# Tuning a nanobody against a sigma-70 region 4 domain protein

The target is an RNA polymerase sigma-70 region 4 domain-containing protein.

Target sequence: MTAKEYLRHIRDAESDLRSAEADYQRARDDVMNLKAIEYDKDKVSNSHIGDLSDAIAALEKYAERVNAKWDELIAMREEAKERIGEIADGRYREVLMRRYIWGESWEYIAVGMGYSFRQVTRLHGGALRAIAEKMS

Starting nanobody, numbered sequentially along the chain: QVQLQESGGGLVQPGGSLRLSCTASESIDDIVFMGWYRQISGKERELVARINIGFDIPDYSDSVKGRFTITRDNTKNTVYLQMNSLKRGDTAVYYCNAYEYSGGEYENIWGQGTQVTVSS

The predicted pose of the binder on its target:
Amino acid sequence: MTAKEYLRHIRDAESDLRSAEADYQRARDDVMNLKAIEYDKDKVSNSHIGDLSDAIAALEKYAERVNAKWDELIAMREEAKERIGEIADGRYREVLMRRYIWGESWEYIAVGMGYSFRQVTRLHGGALRAIAEKMS
Amino acid sequence: QVQLQESGGGLVQPGGSLRLSCTASESIDDIVFMGWYRQISGKERELVARINIGFDIPDYSDSVKGRFTITRDNTKNTVYLQMNSLKRGDTAVYYCNAYEYSGGEYENIWGQGTQVTVSS
């Protein structure tokens, strides 16, 4: 796994978390809608009871998935911060923290570090080589 | 950065109950998880219970499911851990924990810890 792929996994984990959160919200809405129908006791049927049971089971599954995705993201961020912290060059540490941990755009990083875009690109290449050395 | 104030520990007999509380010094809007870890003597800290604040999802370790209940009071920035059917194996220092997003960074914030002792 390349250094760039390693650092990209943090962004992928964030995306997976947002998807899990969206799935949970949809499942919660489904349960709440089915519970609203339950107040009409004359119209509650066996198929409605089964539908509510299925929706509750789905909600529990998605709830577990949200927390699991948070744990995955937390672990990946902490490991990456540890590896970045082992890099000797402070400029390499800063560019990797800003890009991959803090999620800053390249334009914002350039302004914040006082570099041109070309200088940031070159620095990033050096930083990727430095962290690759810490991954082996 | 939020600060955490814990209360509610103590000595209790097996089968007894205790209620822990933890109050954040500021709004919990930036907190992802709030709850408790415990440290049994000679062991590493382990999760006991937590709430995902944004979605109000509780999460329990297997060893406490059905006996402990975590709840929160939205108006007081406070979470509660109701501990029922306590066993000698629950004896530990219980630490309130908040996992907070602040300034583009996620950080663990810890309380001072409170002793829970289950002994006859």

All structures and binding changes described here are computed predictions, not measurements.

## 1. V32L

The V32L mutant's affinity is predicted to sink below that of the starting design, our current lead. Either side chain at this CDR1 position rests on target W70, but over in CDR3, E105 loses its hydrogen bond to target W102 and Y106 leaves target R77. The longer leucine may disturb how that loop sits.

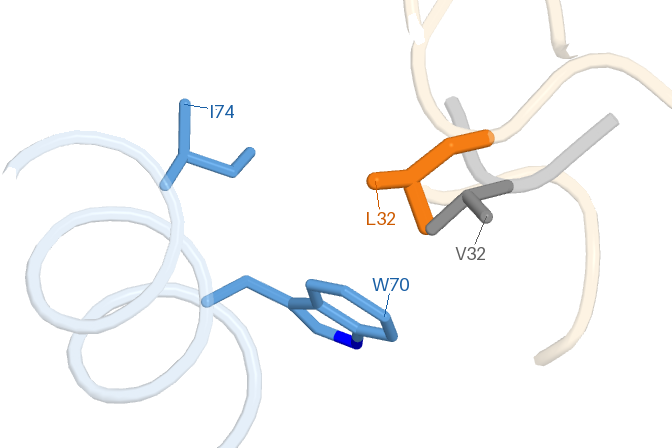
V32L beside target W70 and I74, with the old side chain gray, the new one orange and target residues blue. Only one of the repeated predictions is pictured each time, with dashes for its possible hydrogen bonds; the text counts only contacts that most of the models share.

## 2. V32I/R50N/F55W/D59S

With V32I/R50N/F55W/D59S, the complex is expected to form far less readily. No reliable binding mode emerges, so there are no new contacts to read. Removing the salt bridge from CDR2's R50 to target D71 could be costly, as could crowding the helical patch under F55, but the four substitutions cannot be separated.

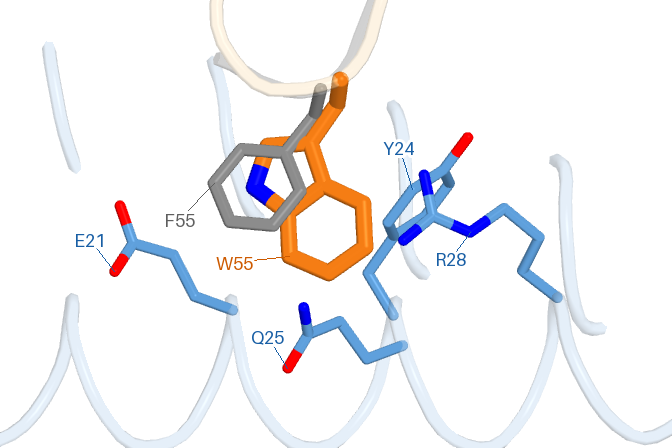
F55W, superposed on the lead's pose, with target E21, Y24, Q25 and R28.

## 3. F55N

F55N should, by prediction, bind less avidly than the current lead. The CDR2 phenylalanine lies across target E21, Y24 and Q25, whereas asparagine reaches only Y24. A small polar amide probably covers too little of this helix face.

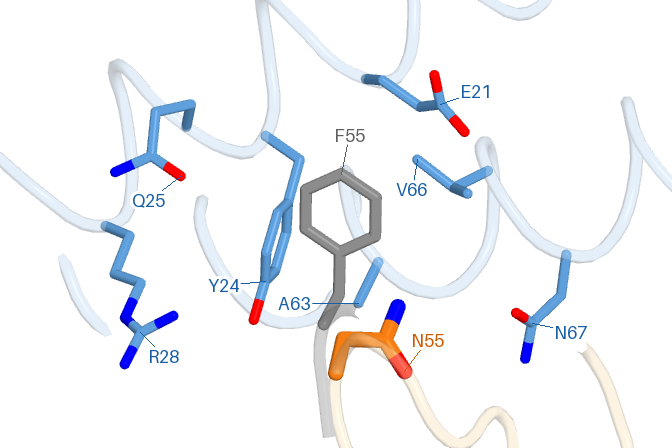
F55N with target E21, Y24, Q25 and R28.

## 4. P58A/G104Y/E105Q/N108S

P58A/G104Y/E105Q/N108S against the current lead is a tie in computed binding. Q105 gives up the salt bridge to target K81 and the hydrogen bond to target W102. Meanwhile, binder Y104 lies against that tryptophan and bonds to it through the backbone, and binder I57 and D59 engage target N67. Gains may offset losses, and the starting design stays.

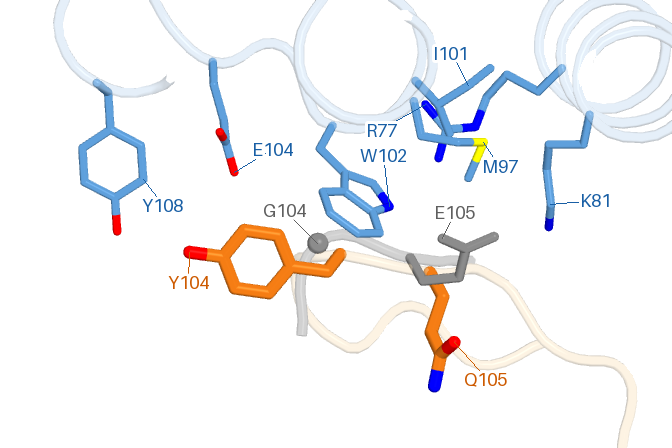
G104Y/E105Q near target R77, K81, I101 and W102.

## 5. I57D/D59Y/Y99W/Y106W

For this binder, I57D/D59Y/Y99W/Y106W severely hinders predicted binding. The mutant cannot be placed on the target with confidence. In the lead, I57 sits among target Y24, A63 and V66, an unwelcoming site for a carboxylate. That makes I57D a suspect, though three enlarged side chains arrive with it.

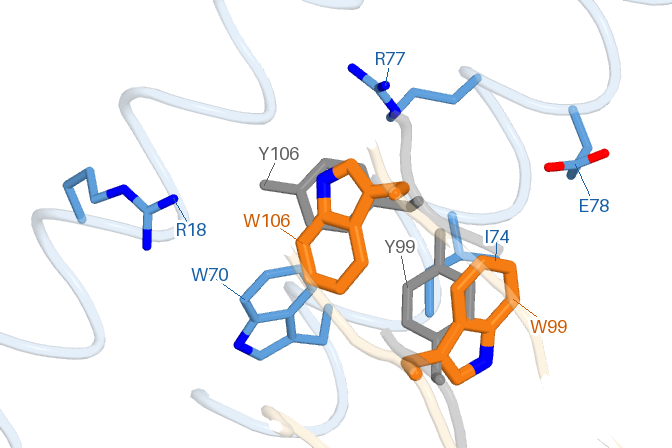
Y99W/Y106W, overlaid on the lead's pose, with target W70, I74, R77 and E78.

## 6. G104E/Y106W

The G104E/Y106W change seems to hurt modelled binding badly. Binder W106 keeps the tyrosine's packing on target W70 and R77 and adds contacts to target I101 and K81. Binder E104 makes a backbone hydrogen bond to target W102 as neighboring E105 loses its bond there. These contacts do not explain so large a drop.

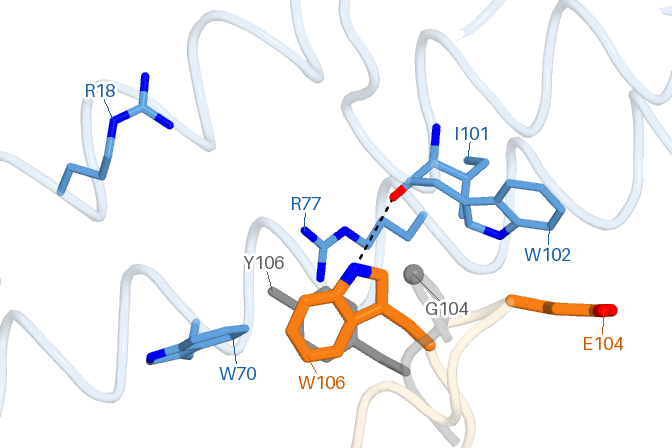
G104E/Y106W with target W70, R77, I101 and W102.

## 7. E105D

The E105D mutant's predicted affinity rises above the current lead's. Glutamate pairs with target K81, while aspartate bridges both R77 and K81 and packs against target W102 instead of hydrogen bonding to it. The shorter side chain apparently places the charge better, outweighing a lost hydrogen bond from binder N52 to target N67. E105D is carried forward.

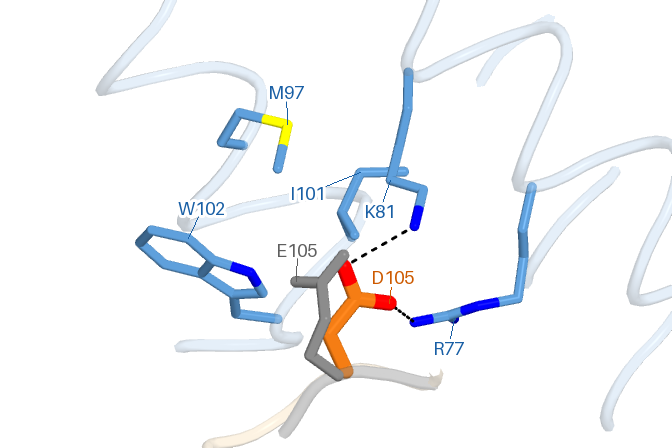
E105D among target R77, K81, M97, I101 and W102.

## 8. F33L/P58L

If the binder takes on F33L/P58L, the complex is expected to form more readily. L33 keeps CDR1 against target W70. In CDR2, proline only grazes target N67, whereas L58 makes a backbone hydrogen bond to it, perhaps helped by losing the ring's constraint. Binder D59, Y99 and D105 also gain contacts with target N67, W70 and W102, respectively. Either substitution could be responsible, and both join the lead.

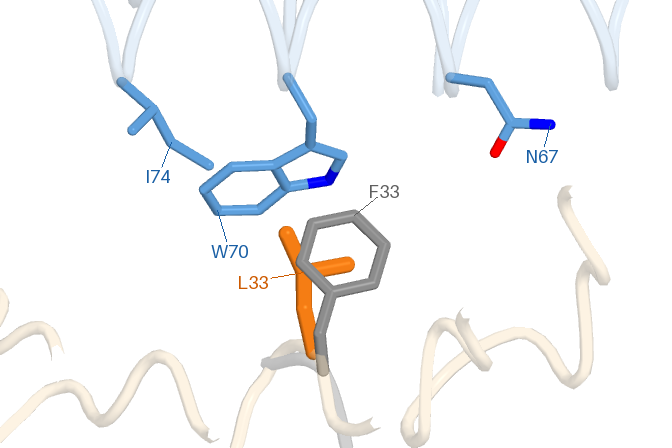
F33L with target N67, W70 and I74.

## 9. D59Y/G104W/D105Y/Y106Q

Between D59Y/G104W/D105Y/Y106Q and the current lead, computed binding heavily favors the lead. Y105 abandons the salt bridges to target R77 and K81, Q106 no longer covers target W70, and binder L58 loses its bond to target N67. New packing, including binder W104 on target W102, appears to be poor compensation.

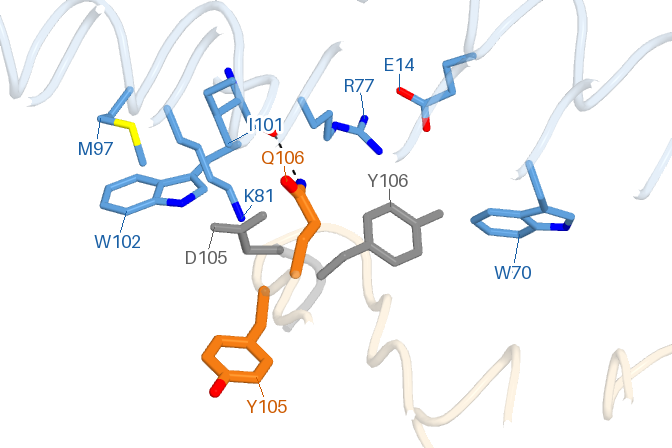
D105Y/Y106Q near target W70, R77, K81 and W102.

## 10. L58D/Y99E

L58D/Y99E is predicted to hinder binding. The nanobody adopts a different pose, with D58 making no lasting contact and CDR3 position 99 trading target W70 and I74 for a salt bridge to target R129. A carboxylate plausibly suits that hydrophobic patch poorly, although either substitution could drive the move.

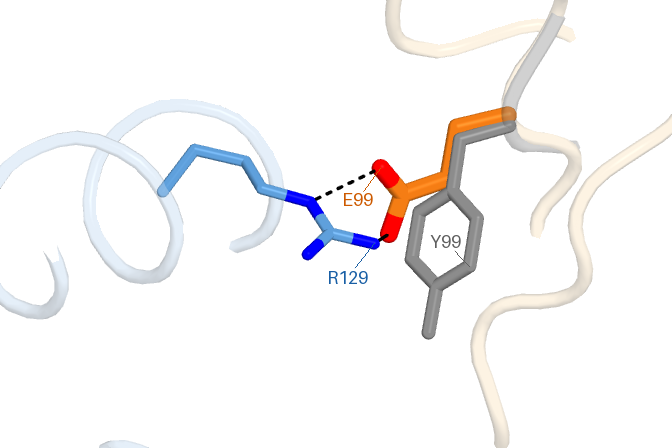
Y99E and target R129, with the earlier binder superposed on the new pose.

## 11. N52T/Y106A

The N52T/Y106A mutant is expected to bind less avidly than the current lead. Position 52 stays marginal. A106 retains a backbone hydrogen bond to target K81 but loses the ring's packing on target W70 and R77, and both salt bridges from binder D105 disappear. The tyrosine may help hold its neighbor in place.

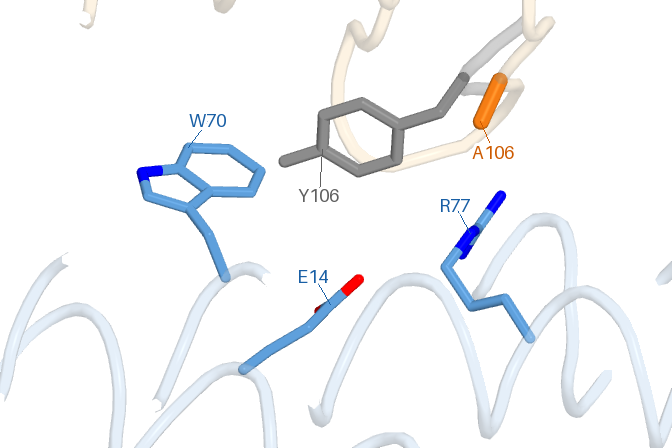
Y106A with target E14, W70 and R77.

## 12. F55L/S102V

F55L/S102V seems to do nothing to predicted binding. L55 covers target E21 and Y24, as the lead's phenylalanine does, and also reaches Q25, while binder position 102 makes no stable contact either way. An aromatic ring looks dispensable at 55, but neither substitution is kept here.

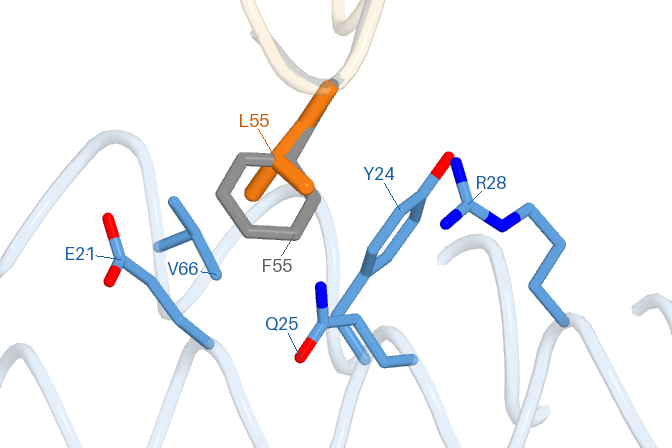
F55L against target E21, Y24, Q25 and R28.

## 13. L33R

With L33R, computed affinity falls below the current lead's. Arginine gives up packing on target W70 for a salt bridge to target D71, and binder L58 loses its backbone bond to target N67. The new ion pair is probably worth less than the contacts it displaces.

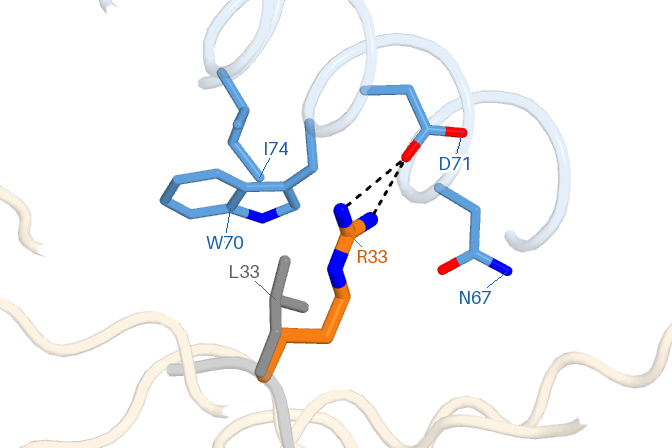
L33R near target N67, W70, D71 and I74.

## 14. I57A/D59P/Y99F/Y106F

After I57A/D59P/Y99F/Y106F, the complex is predicted to form much less readily. There is no trustworthy pose to inspect. Alanine would underfill the site at target Y24, A63 and V66, proline could distort CDR2, and two CDR3 rings lose their hydroxyls. Any of these might contribute.

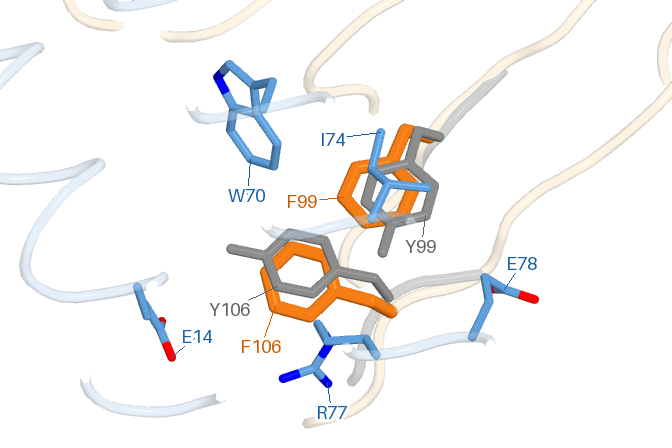
Y99F/Y106F, placed on the lead's pose, with target W70, I74, R77 and E78.

## 15. F55L

The F55L mutant should bind just as the current lead does, according to the prediction. Leucine again spans target E21, Y24 and Q25, now with a backbone hydrogen bond to target R28. Set beside F55N, this suggests that nonpolar coverage is what matters here. The lead is unchanged.

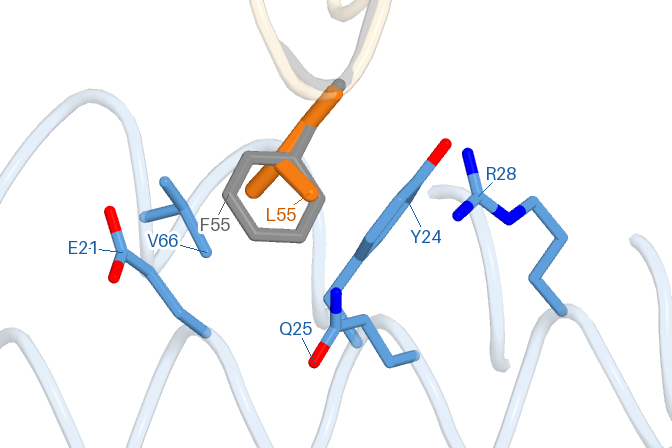
F55L with target E21, Y24, Q25, R28 and V66.

## 16. D30N/V32D/F55L/E100L

Comparing D30N/V32D/F55L/E100L with the current lead, the predicted binding advantage goes to the mutant. D32 rests on target W70 as valine did, L55 repeats the contacts it makes alone, and binder Y106 gains packing on target L73. Positions 30 and 100 make no persistent contact before or after. Since F55L alone is neutral, the gain presumably involves the other substitutions, but the contacts do not show how. All four are carried forward.

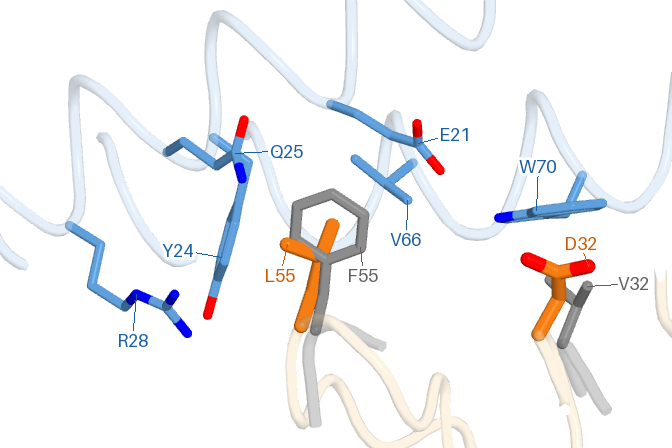
V32D/F55L with target E21, Y24, Q25, R28 and W70.

## 17. I57M/D105L

The I57M/D105L change appears to hurt computed binding greatly. M57 preserves the contacts with target Y24, A63 and V66. L105 still touches target W102 but loses the hydrogen bond and both salt bridges, and binder Y106 comes off target W70 and L73. The missing charge is the likelier cause, though it is not tested alone.

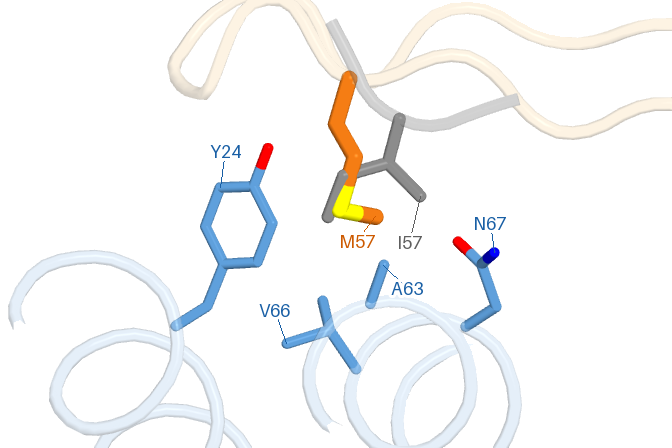
I57M among target Y24, A63, V66 and N67.

## 18. L58T

The L58T mutant's predicted affinity stays level with the current lead's. Threonine keeps the hydrogen bond to target N67, and because that bond uses the binder's backbone, the side-chain swap plausibly matters little. The lead retains leucine.

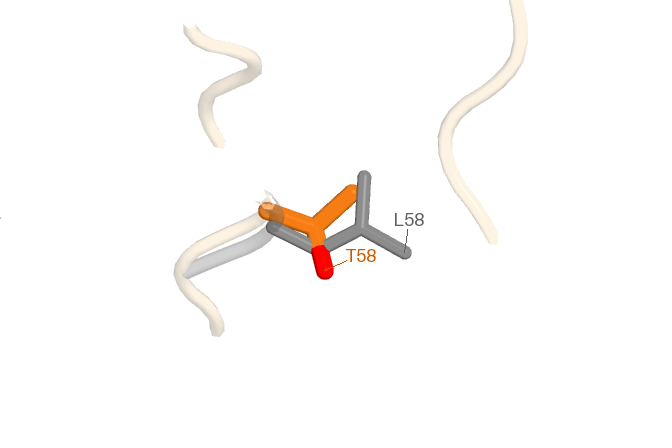
L58T, with no target residue near enough to be drawn.

## What the target wants from a binder

The best design is mutant 16, which carries D30N/V32D/F33L/F55L/P58L/E100L/E105D relative to the start. It is predicted to bind far better than the starting nanobody, with a confidently modelled interface.

Final sequence: QVQLQESGGGLVQPGGSLRLSCTASESIDNIDLMGWYRQISGKERELVARINIGLDILDYSDSVKGRFTITRDNTKNTVYLQMNSLKRGDTAVYYCNAYLYSGGDYENIWGQGTQVTVSS

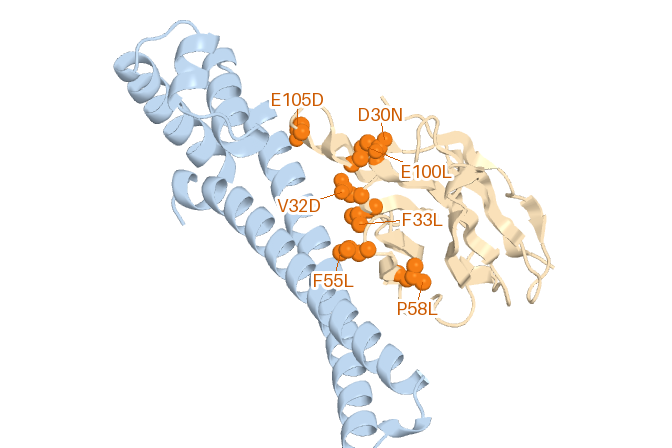
The final complex, with the target pale blue, the binder pale orange and side chains that differ from the start as orange spheres.

The predictions favor hydrophobic coverage of the target's helices, supported by well-placed charges. Around target W70 and I74, that means leucine or phenylalanine at binder position 33 and tyrosines at 99 and 106. In CDR2, they favor leucine or phenylalanine at 55 over target E21, Y24 and Q25, and retaining isoleucine at 57 against target Y24, A63 and V66. Leucine and threonine serve equally at 58, where the backbone bonds to target N67.

The clearest charge preference is aspartate at binder position 105, pairing with target R77 and K81. Binder R50 also keeps its salt bridge to target D71, though its contribution is never isolated.

The predictions disfavor leucine at 32, arginine at 33 and asparagine at 55. On the less direct evidence of combined substitutions, they also argue against acids at 57 or 99, hydrophobic residues at 105, and either shrinking or enlarging the tyrosine at 106.